# Minibinder mutations against an antibiotic biosynthesis monooxygenase from Actinomycetota

Target sequence: MFVNLVRFPALVEGREAAFVEWFERSNKVYRDFPGFVLRRLLRSADGSYAAVVEHASELTFMAMHTSPERQQMWDEVEPLLQGRPEPAFFEVVDEVLPESCSLEDRS

Starting binder: MSPEAMQRIFDALVADRVDEEAAEEIKEMLEVMAEAMRDSEFYDEPYTERFERLIREIIELLRRHGIDDEVINELR

The predicted pose of the binder on its target:
């Protein structure tokens, strides 16, 4: 499991709603890539944004990140930002999940 | 990059069974990724450094599976 913790720069003033709407639309693009696990938008108490992006592997993450679809989503969000997103790359070394993940496992 | 090719590569990695056909598909994927990273001003050192590390890790994986050094040399 591979994780990118992205810190977004400050947003262009007055564009927060457009940024949140963009993130929601972008999720529909990214969820269809092989290896996708999850993507979350986070907001801190000071109003800054971050995202958690998890993939099954670094290879599938980088394949998604270098895609034409991702480039188009970047072109759409760039005008809403006052800088560049800052990535931080991690490998998952431990996790725990709920046991009730599928009804099929119970029958 | 087709979703089908990506899925085949992912399946091979999860199974830890990389044969010559999977290795060629991985090579093609890495080449497409490298071209995309060179063609865009978005990719600066955090991404390029990570991609170089990924290539080294894939080279080691291919060597562990007995894959020909020719594939490795083409990733430079």
């Amino acid at each position: 499991m591979f994780v990118n913790l992205v810190r977004f720069p400050a947003l262009v003033e007055g564009r927060e709603a457009a940024f949140v709407e963009w993130f929601e639309r972008s999720n529909k693009v990214y969820r269809d890539f092989p290896g996708f696990v999850l993507r979350r938008l986070l907001r801190s108490a000071d109003g800054s944004y971050a995202a958690v992006v998890e993939h099954a592997s670094e290879l599938t993450f980088m394949a998604m990140h270098t895609s034409p679809e991702r480039q188009q989503m970047w072109d759409e969000v760039e005008p809403l930002l006052q800088g560049r997103p800052e990535p931080a790359f991690f490998e998952v070394v431990d996790e725990v999940l709920p046991e009730s993940c599928s009804l099929e496992d119970r029958s | 990059m087709s979703p089908e090719a990506m899925q085949r590569i992912f399946d091979a990695l999860v199974a830890d069974r990389v044969d010559e056909e999977a290795a060629e598909e991985i090579k093609e994927m890495l080449e497409v990724m490298a071209e995309a990273m060179r063609d865009s001003e978005f990719y600066d050192e955090p991404y390029t450094e990570r991609f170089e590390r990924l290539i080294r890790e894939i080279i080691e994986l291919l060597r562990r599976h007995g894959i020909d050094d020719e594939v490795i040399n083409e990733l430079r």

All structures and binding effects described here were predicted by computation, not measured at the bench.

Round 1. Y43L replaced the binder's Tyr43, a loop residue that lay against target His65 and Thr66 and hydrogen-bonded to His65, including its backbone. The mutation was predicted to weaken binding greatly, and the starting design remained the reference. The variant could not be placed reliably on the target. Leucine has neither a ring nor a hydroxyl, so it probably could not reproduce tyrosine's combination of packing and hydrogen bonding.

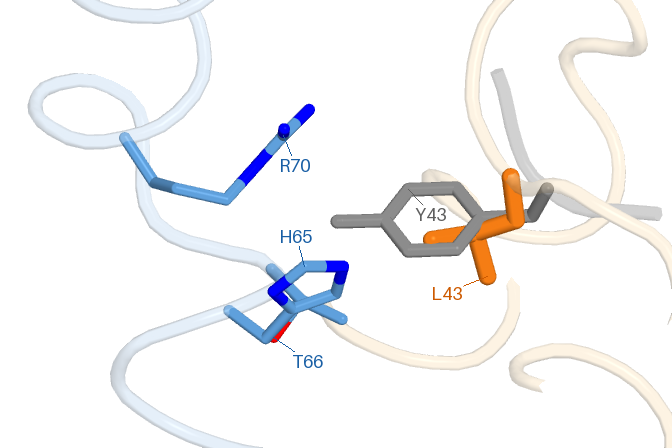
Y43L near target His65, Thr66 and Arg70, with the old side chain in gray, the new one in orange and target residues in blue. Throughout, dashed lines are the polar contacts of just the one model drawn; the text counts only contacts that most of the models share.

Round 2. R50Q changed Arg50 in the binder's third helix, which touched target Glu58 and Phe89 and formed salt bridges with Glu58 and Glu91. The predicted consequence for complex formation was a gain, and this variant became the reference. Gln50 kept the packing against Glu58 and Phe89, hydrogen-bonded to Glu58 and also reached target Phe2. A shorter, neutral amide may suit this partly aromatic patch well enough to outweigh the lost charge pairing.

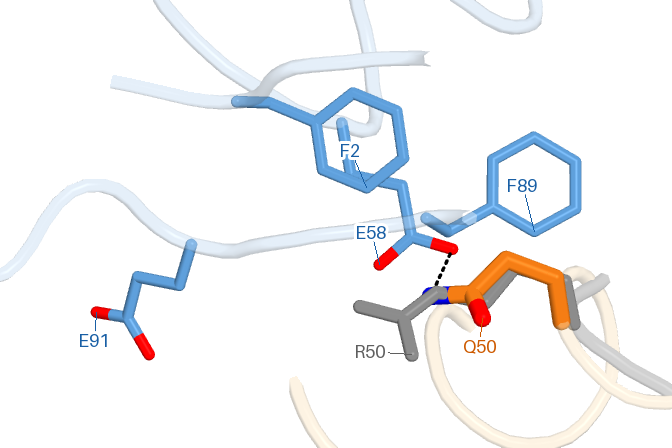
R50Q with target Phe2, Glu58, Phe89 and Glu91.

Round 3. L54M, made on the R50Q design, altered a third-helix leucine that rested on target Glu58, Leu59 and Met62. The variant was expected to bind far less strongly than the reference. No dependable binding arrangement emerged. Methionine is also hydrophobic, but it is longer and more flexible, which suggests that leucine's compact, branched shape mattered here.

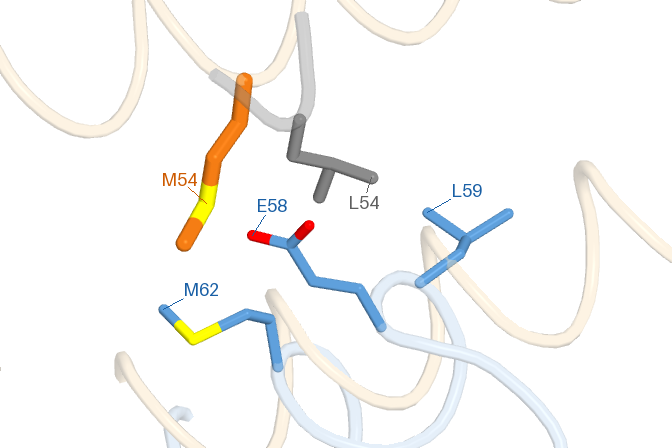
L54M overlaid on the reference pose, with target Glu58, Leu59 and Met62.

Round 4. Y43E put an acid in place of the loop tyrosine that packed and hydrogen-bonded at target His65 and touched Thr66. This mutation was predicted to worsen binding sharply. The model gave no trustworthy pose. Glutamate can accept hydrogen bonds, but it lacks tyrosine's flat packing surface and its ability to donate one to a backbone carbonyl.

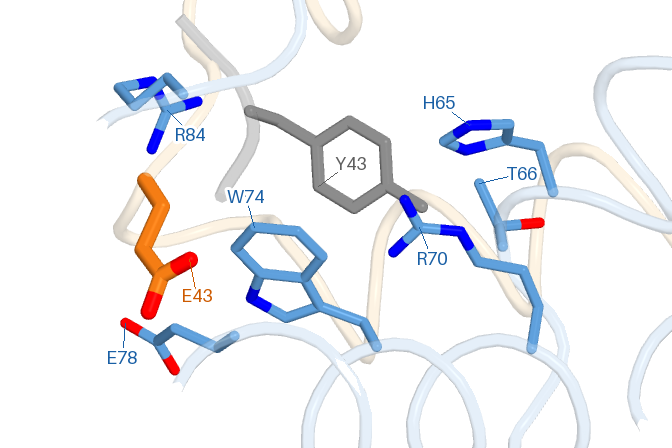
Y43E overlaid on the reference pose, with target His65, Thr66, Arg70, Trp74, Glu78 and Arg84.

Round 5. M6L exchanged the first-helix methionine that contacted Phe33 and Pro34 in a target loop. The computed effect on complex formation was a large loss. The variant's position on the target was uncertain, so its contacts could not explain the result. Possibly the branched leucine could not follow the loop's surface as a flexible methionine did.

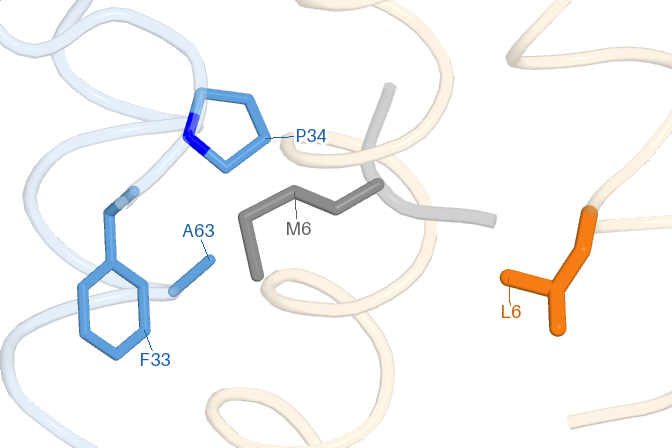
M6L overlaid on the reference pose, with target Phe33, Pro34 and Ala63.

Round 6. M29H replaced Met29 in the binder's second helix, which leaned on target Leu59. Predicted binding was much weaker than that of the reference. No convincing complex was found. A rigid, polar imidazole is probably a poor substitute for a pliable hydrophobic chain beside a leucine.

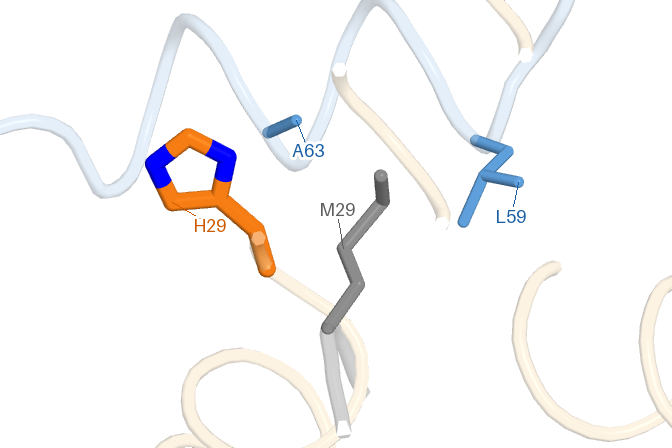
M29H overlaid on the reference pose, with target Leu59 and Ala63.

Round 7. M37Q changed another second-helix methionine, this one in contact with target Met62 and Thr66. The mutation was modelled as severely impairing binding, and the variant had no well-defined pose. Glutamine is close to methionine in size, so polarity was the likelier problem: covering an amide against Met62 would cost it hydrogen bonds to water.

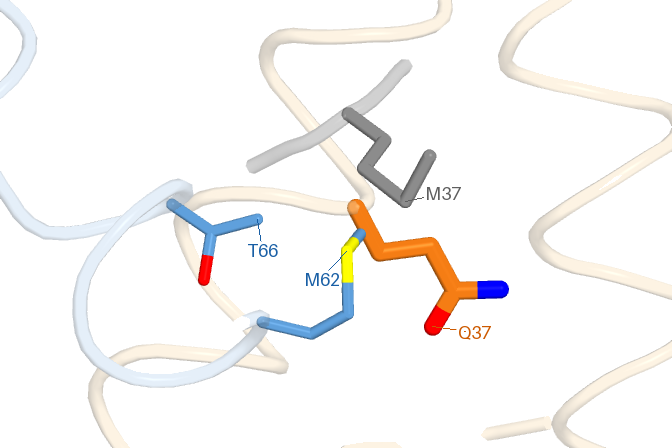
M37Q overlaid on the reference pose, with target Met62 and Thr66.

Round 8. M33F introduced an aromatic ring in the second helix, where the binder's Met33 lay across target Met62, Ala63 and Thr66. The predicted result was a large loss of binding. The new phenylalanine kept those neighbors and added target Leu59, while binder Phe10 and Phe51 gained contacts of their own. However, binder Met6, Gln7 and Met37 lost their contacts with target Phe33, Pro34 and Met62, respectively. The bulkier ring may have shifted the binder at the expense of the surrounding fit.

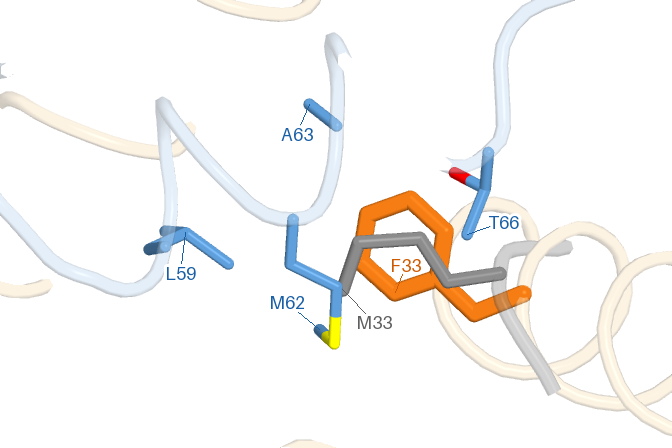
M33F with target Leu59, Met62, Ala63 and Thr66.

Round 9. P3R replaced Pro3 at the start of the binder's first helix, which only grazed target Pro34. The variant was predicted to bind more strongly than the reference and took its place, so the design now carried P3R/R50Q. Arg3 lay against target Phe33 and formed a salt bridge with Glu69. Its long chain and charged tip probably let a little-used position engage both an aromatic ring and an acid.

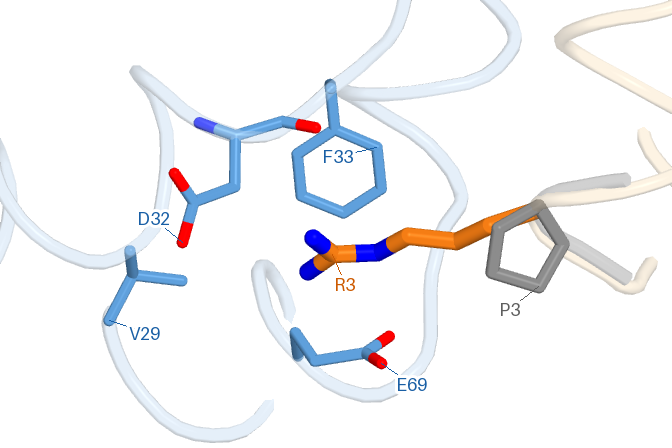
P3R with target Val29, Asp32, Phe33 and Glu69.

Round 10. Y43E was tried again, now on P3R/R50Q, where the binder's Tyr43 still hydrogen-bonded to target His65 and packed against His65 and Thr66. The mutation was again predicted to reduce binding drastically, and no reliable pose was obtained. The added contacts of Arg3 evidently could not make up for losing the tyrosine.

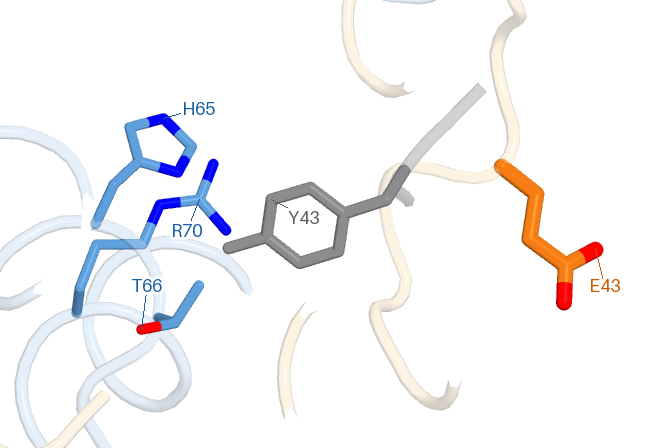
Y43E overlaid on the reference pose, with target His65, Thr66 and Arg70.

Round 11. D44E lengthened the binder's loop residue Asp44, which formed a salt bridge with target Arg84. The modelled consequence for the complex was a large loss. Glu44 made no lasting contact with the target. Binder Tyr47 and Phe51 picked up contacts, but Met6 and Phe10 slipped off the target's Phe33–Pro34 stretch. Since the charge was unchanged, the salt bridge probably depended on aspartate's particular reach.

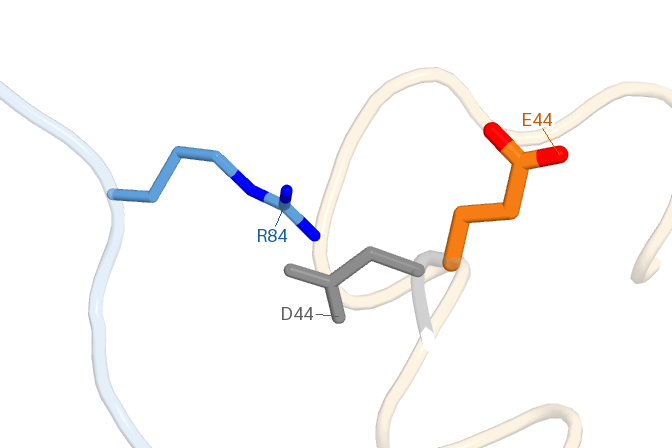
D44E with target Arg84.

Round 12. Y43R placed a long, basic side chain where the loop tyrosine had engaged target His65 and Thr66. The variant was computed to bind far more weakly than the reference. Arg43 found no stable partner, and the neighboring binder Phe42 lost touch with target His65 and Pro85. Binder Tyr47 gained contacts with target Asn4 and Phe61, while Met29 left Ala63. The tyrosine may therefore help seat the whole loop.

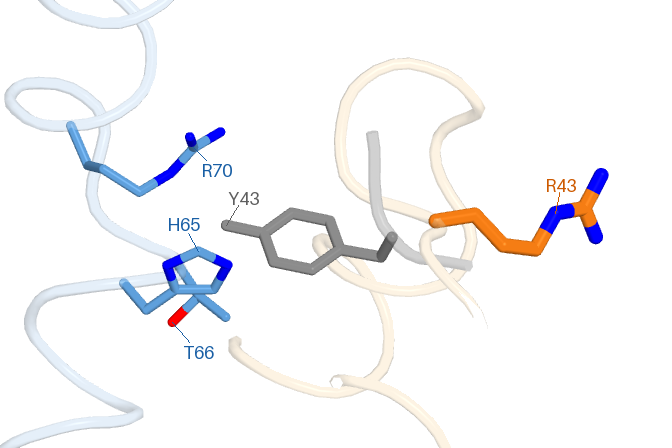
Y43R with target His65, Thr66 and Arg70.

Round 13. F42P replaced the binder's loop residue Phe42, which nestled among target His65, Arg70, Trp74 and Pro85 and made a backbone hydrogen bond with Arg84. This mutation was predicted to damage binding heavily. Pro42 merely brushed Arg84, and binder Tyr43 lost a hydrogen bond to His65, although Tyr47 again gained contacts. Proline both removes the aromatic ring and constrains the backbone, and either could have unsettled the loop.

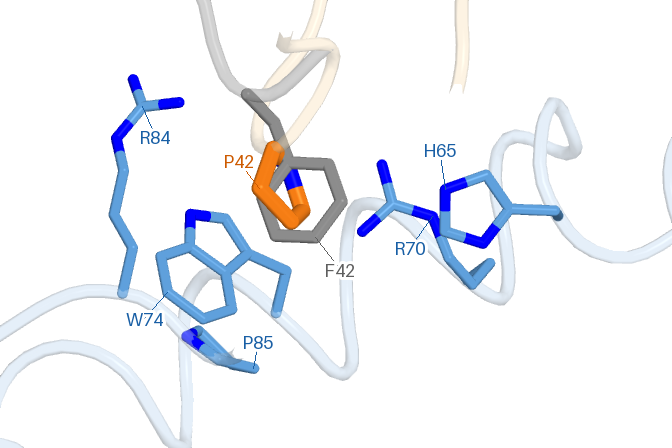
F42P with target His65, Arg70, Trp74, Arg84 and Pro85.

Round 14. M29W enlarged the second-helix methionine that, in this reference, touched target Leu59 and Ala63. The expected effect on binding was a steep drop. The model could not settle on a pose. Tryptophan is largely hydrophobic yet fared as poorly as histidine, suggesting that this spot accommodates a slender, flexible chain better than a rigid ring.

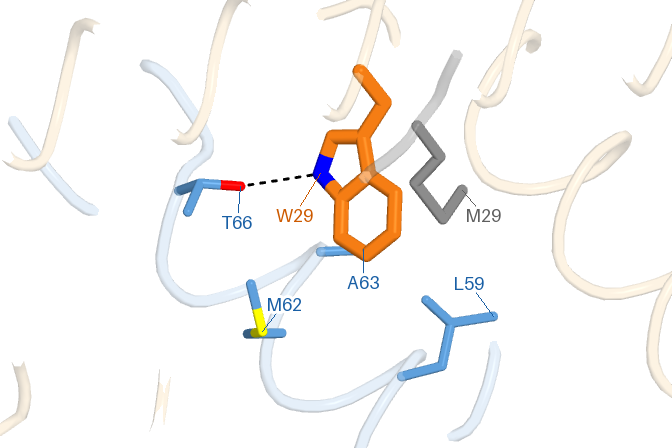
M29W with target Leu59, Met62, Ala63 and Thr66.

Round 15. Y43M substituted a flexible hydrophobic chain for the loop tyrosine bound at target His65 and Thr66. The variant was predicted to bind less strongly than the reference, though the loss was milder than with leucine, glutamate or arginine. Met43 held no persistent contact, and target Met62 lost binder Met37 while gaining Gln50. The contacts did not explain the milder loss. All the replacements lacked both ring and hydroxyl, so the contributions of those groups could not be separated.

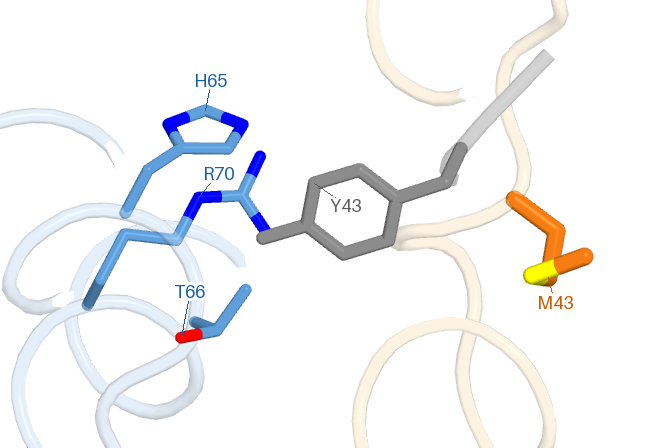
Y43M with target His65, Thr66 and Arg70.

Round 16. Q7L changed Gln7 in the binder's first helix, which rested against target Pro34. The mutation was computed to weaken binding markedly. Leu7 made no consistent contact, and binder Arg3, Met37 and Phe42 lost their packing with target Phe33, Thr66 and Arg70, respectively. Glutamine's extra reach may have mattered, but the contacts gave no clear cause for such widespread changes.

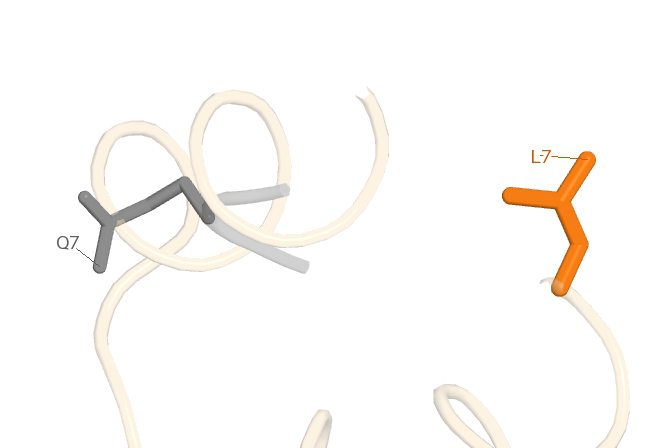
Q7L with the earlier binder overlaid on the new pose and no target residue near enough to draw.

Round 17. L54R put a positive charge in place of the third-helix leucine that sat against target Glu58, Leu59 and Met62. The predicted consequence for complex formation was a large loss, with no credible pose. Arginine could in principle pair with Glu58, but it would also bring charge against Leu59 and Met62. Like methionine, it probably lacked the compact shape that this site favored.

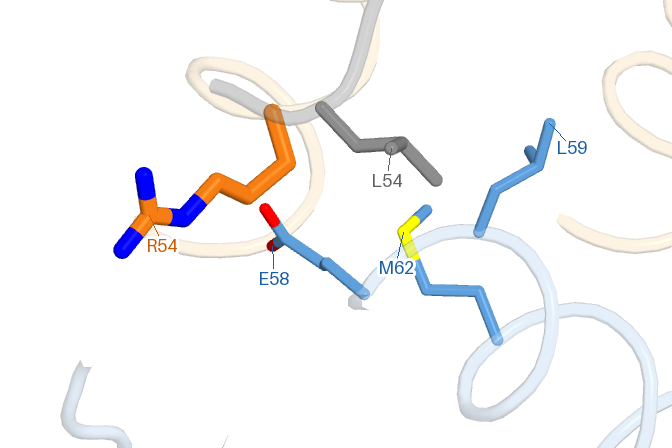
L54R with target Glu58, Leu59 and Met62.

Round 18. E57D shortened the third-helix Glu57, whose negative charge lay near that of target Glu58. The variant was expected to bind about as strongly as the reference, which was kept. Asp57 remained close to Glu58, so any repulsion was presumably still present.

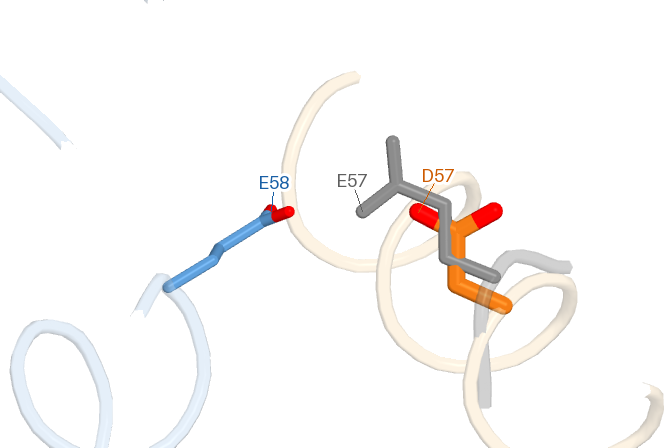
E57D with target Glu58.

The best design overall was P3R/R50Q. It was predicted to bind far better than the starting binder, and its interface was modelled with confidence.

Final binder: MSREAMQRIFDALVADRVDEEAAEEIKEMLEVMAEAMRDSEFYDEPYTEQFERLIREIIELLRRHGIDDEVINELR

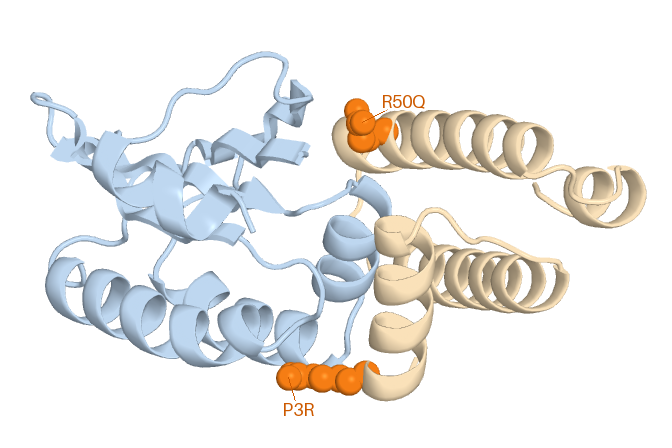
The whole final complex, with the target in pale blue, the binder in pale orange and the side chains changed from the start as orange spheres.

Against this target, the predictions favored a closely fitted hydrophobic core over the helix bearing Leu59, Met62, Ala63 and Thr66. The binder covered it with flexible methionines at positions 29, 33 and 37 and a compact leucine at 54. Rings at 29 or 33, a polar amide at 37 and longer chains at 54 were all disfavored.

In the binder's loop, the predictions favored aromatic Phe42 among target His65, Arg70, Trp74 and Pro85, Tyr43 for packing and hydrogen bonding at His65, and the short acid Asp44 for Arg84. In the first helix, Met6 and Gln7 were preferred over leucine beside target Phe33 and Pro34. Binder Phe10 and Tyr47 also contributed packing but were never varied.

The predicted gains came from a long, basic side chain at binder position 3, reaching target Phe33 and Glu69, and a neutral amide at 50, beside target Phe2, Glu58 and Phe89. Either acid served equally at position 57. Elsewhere, the predictions argued against assuming that similar residues are interchangeable, since even M6L, D44E and L54M were modelled as large losses.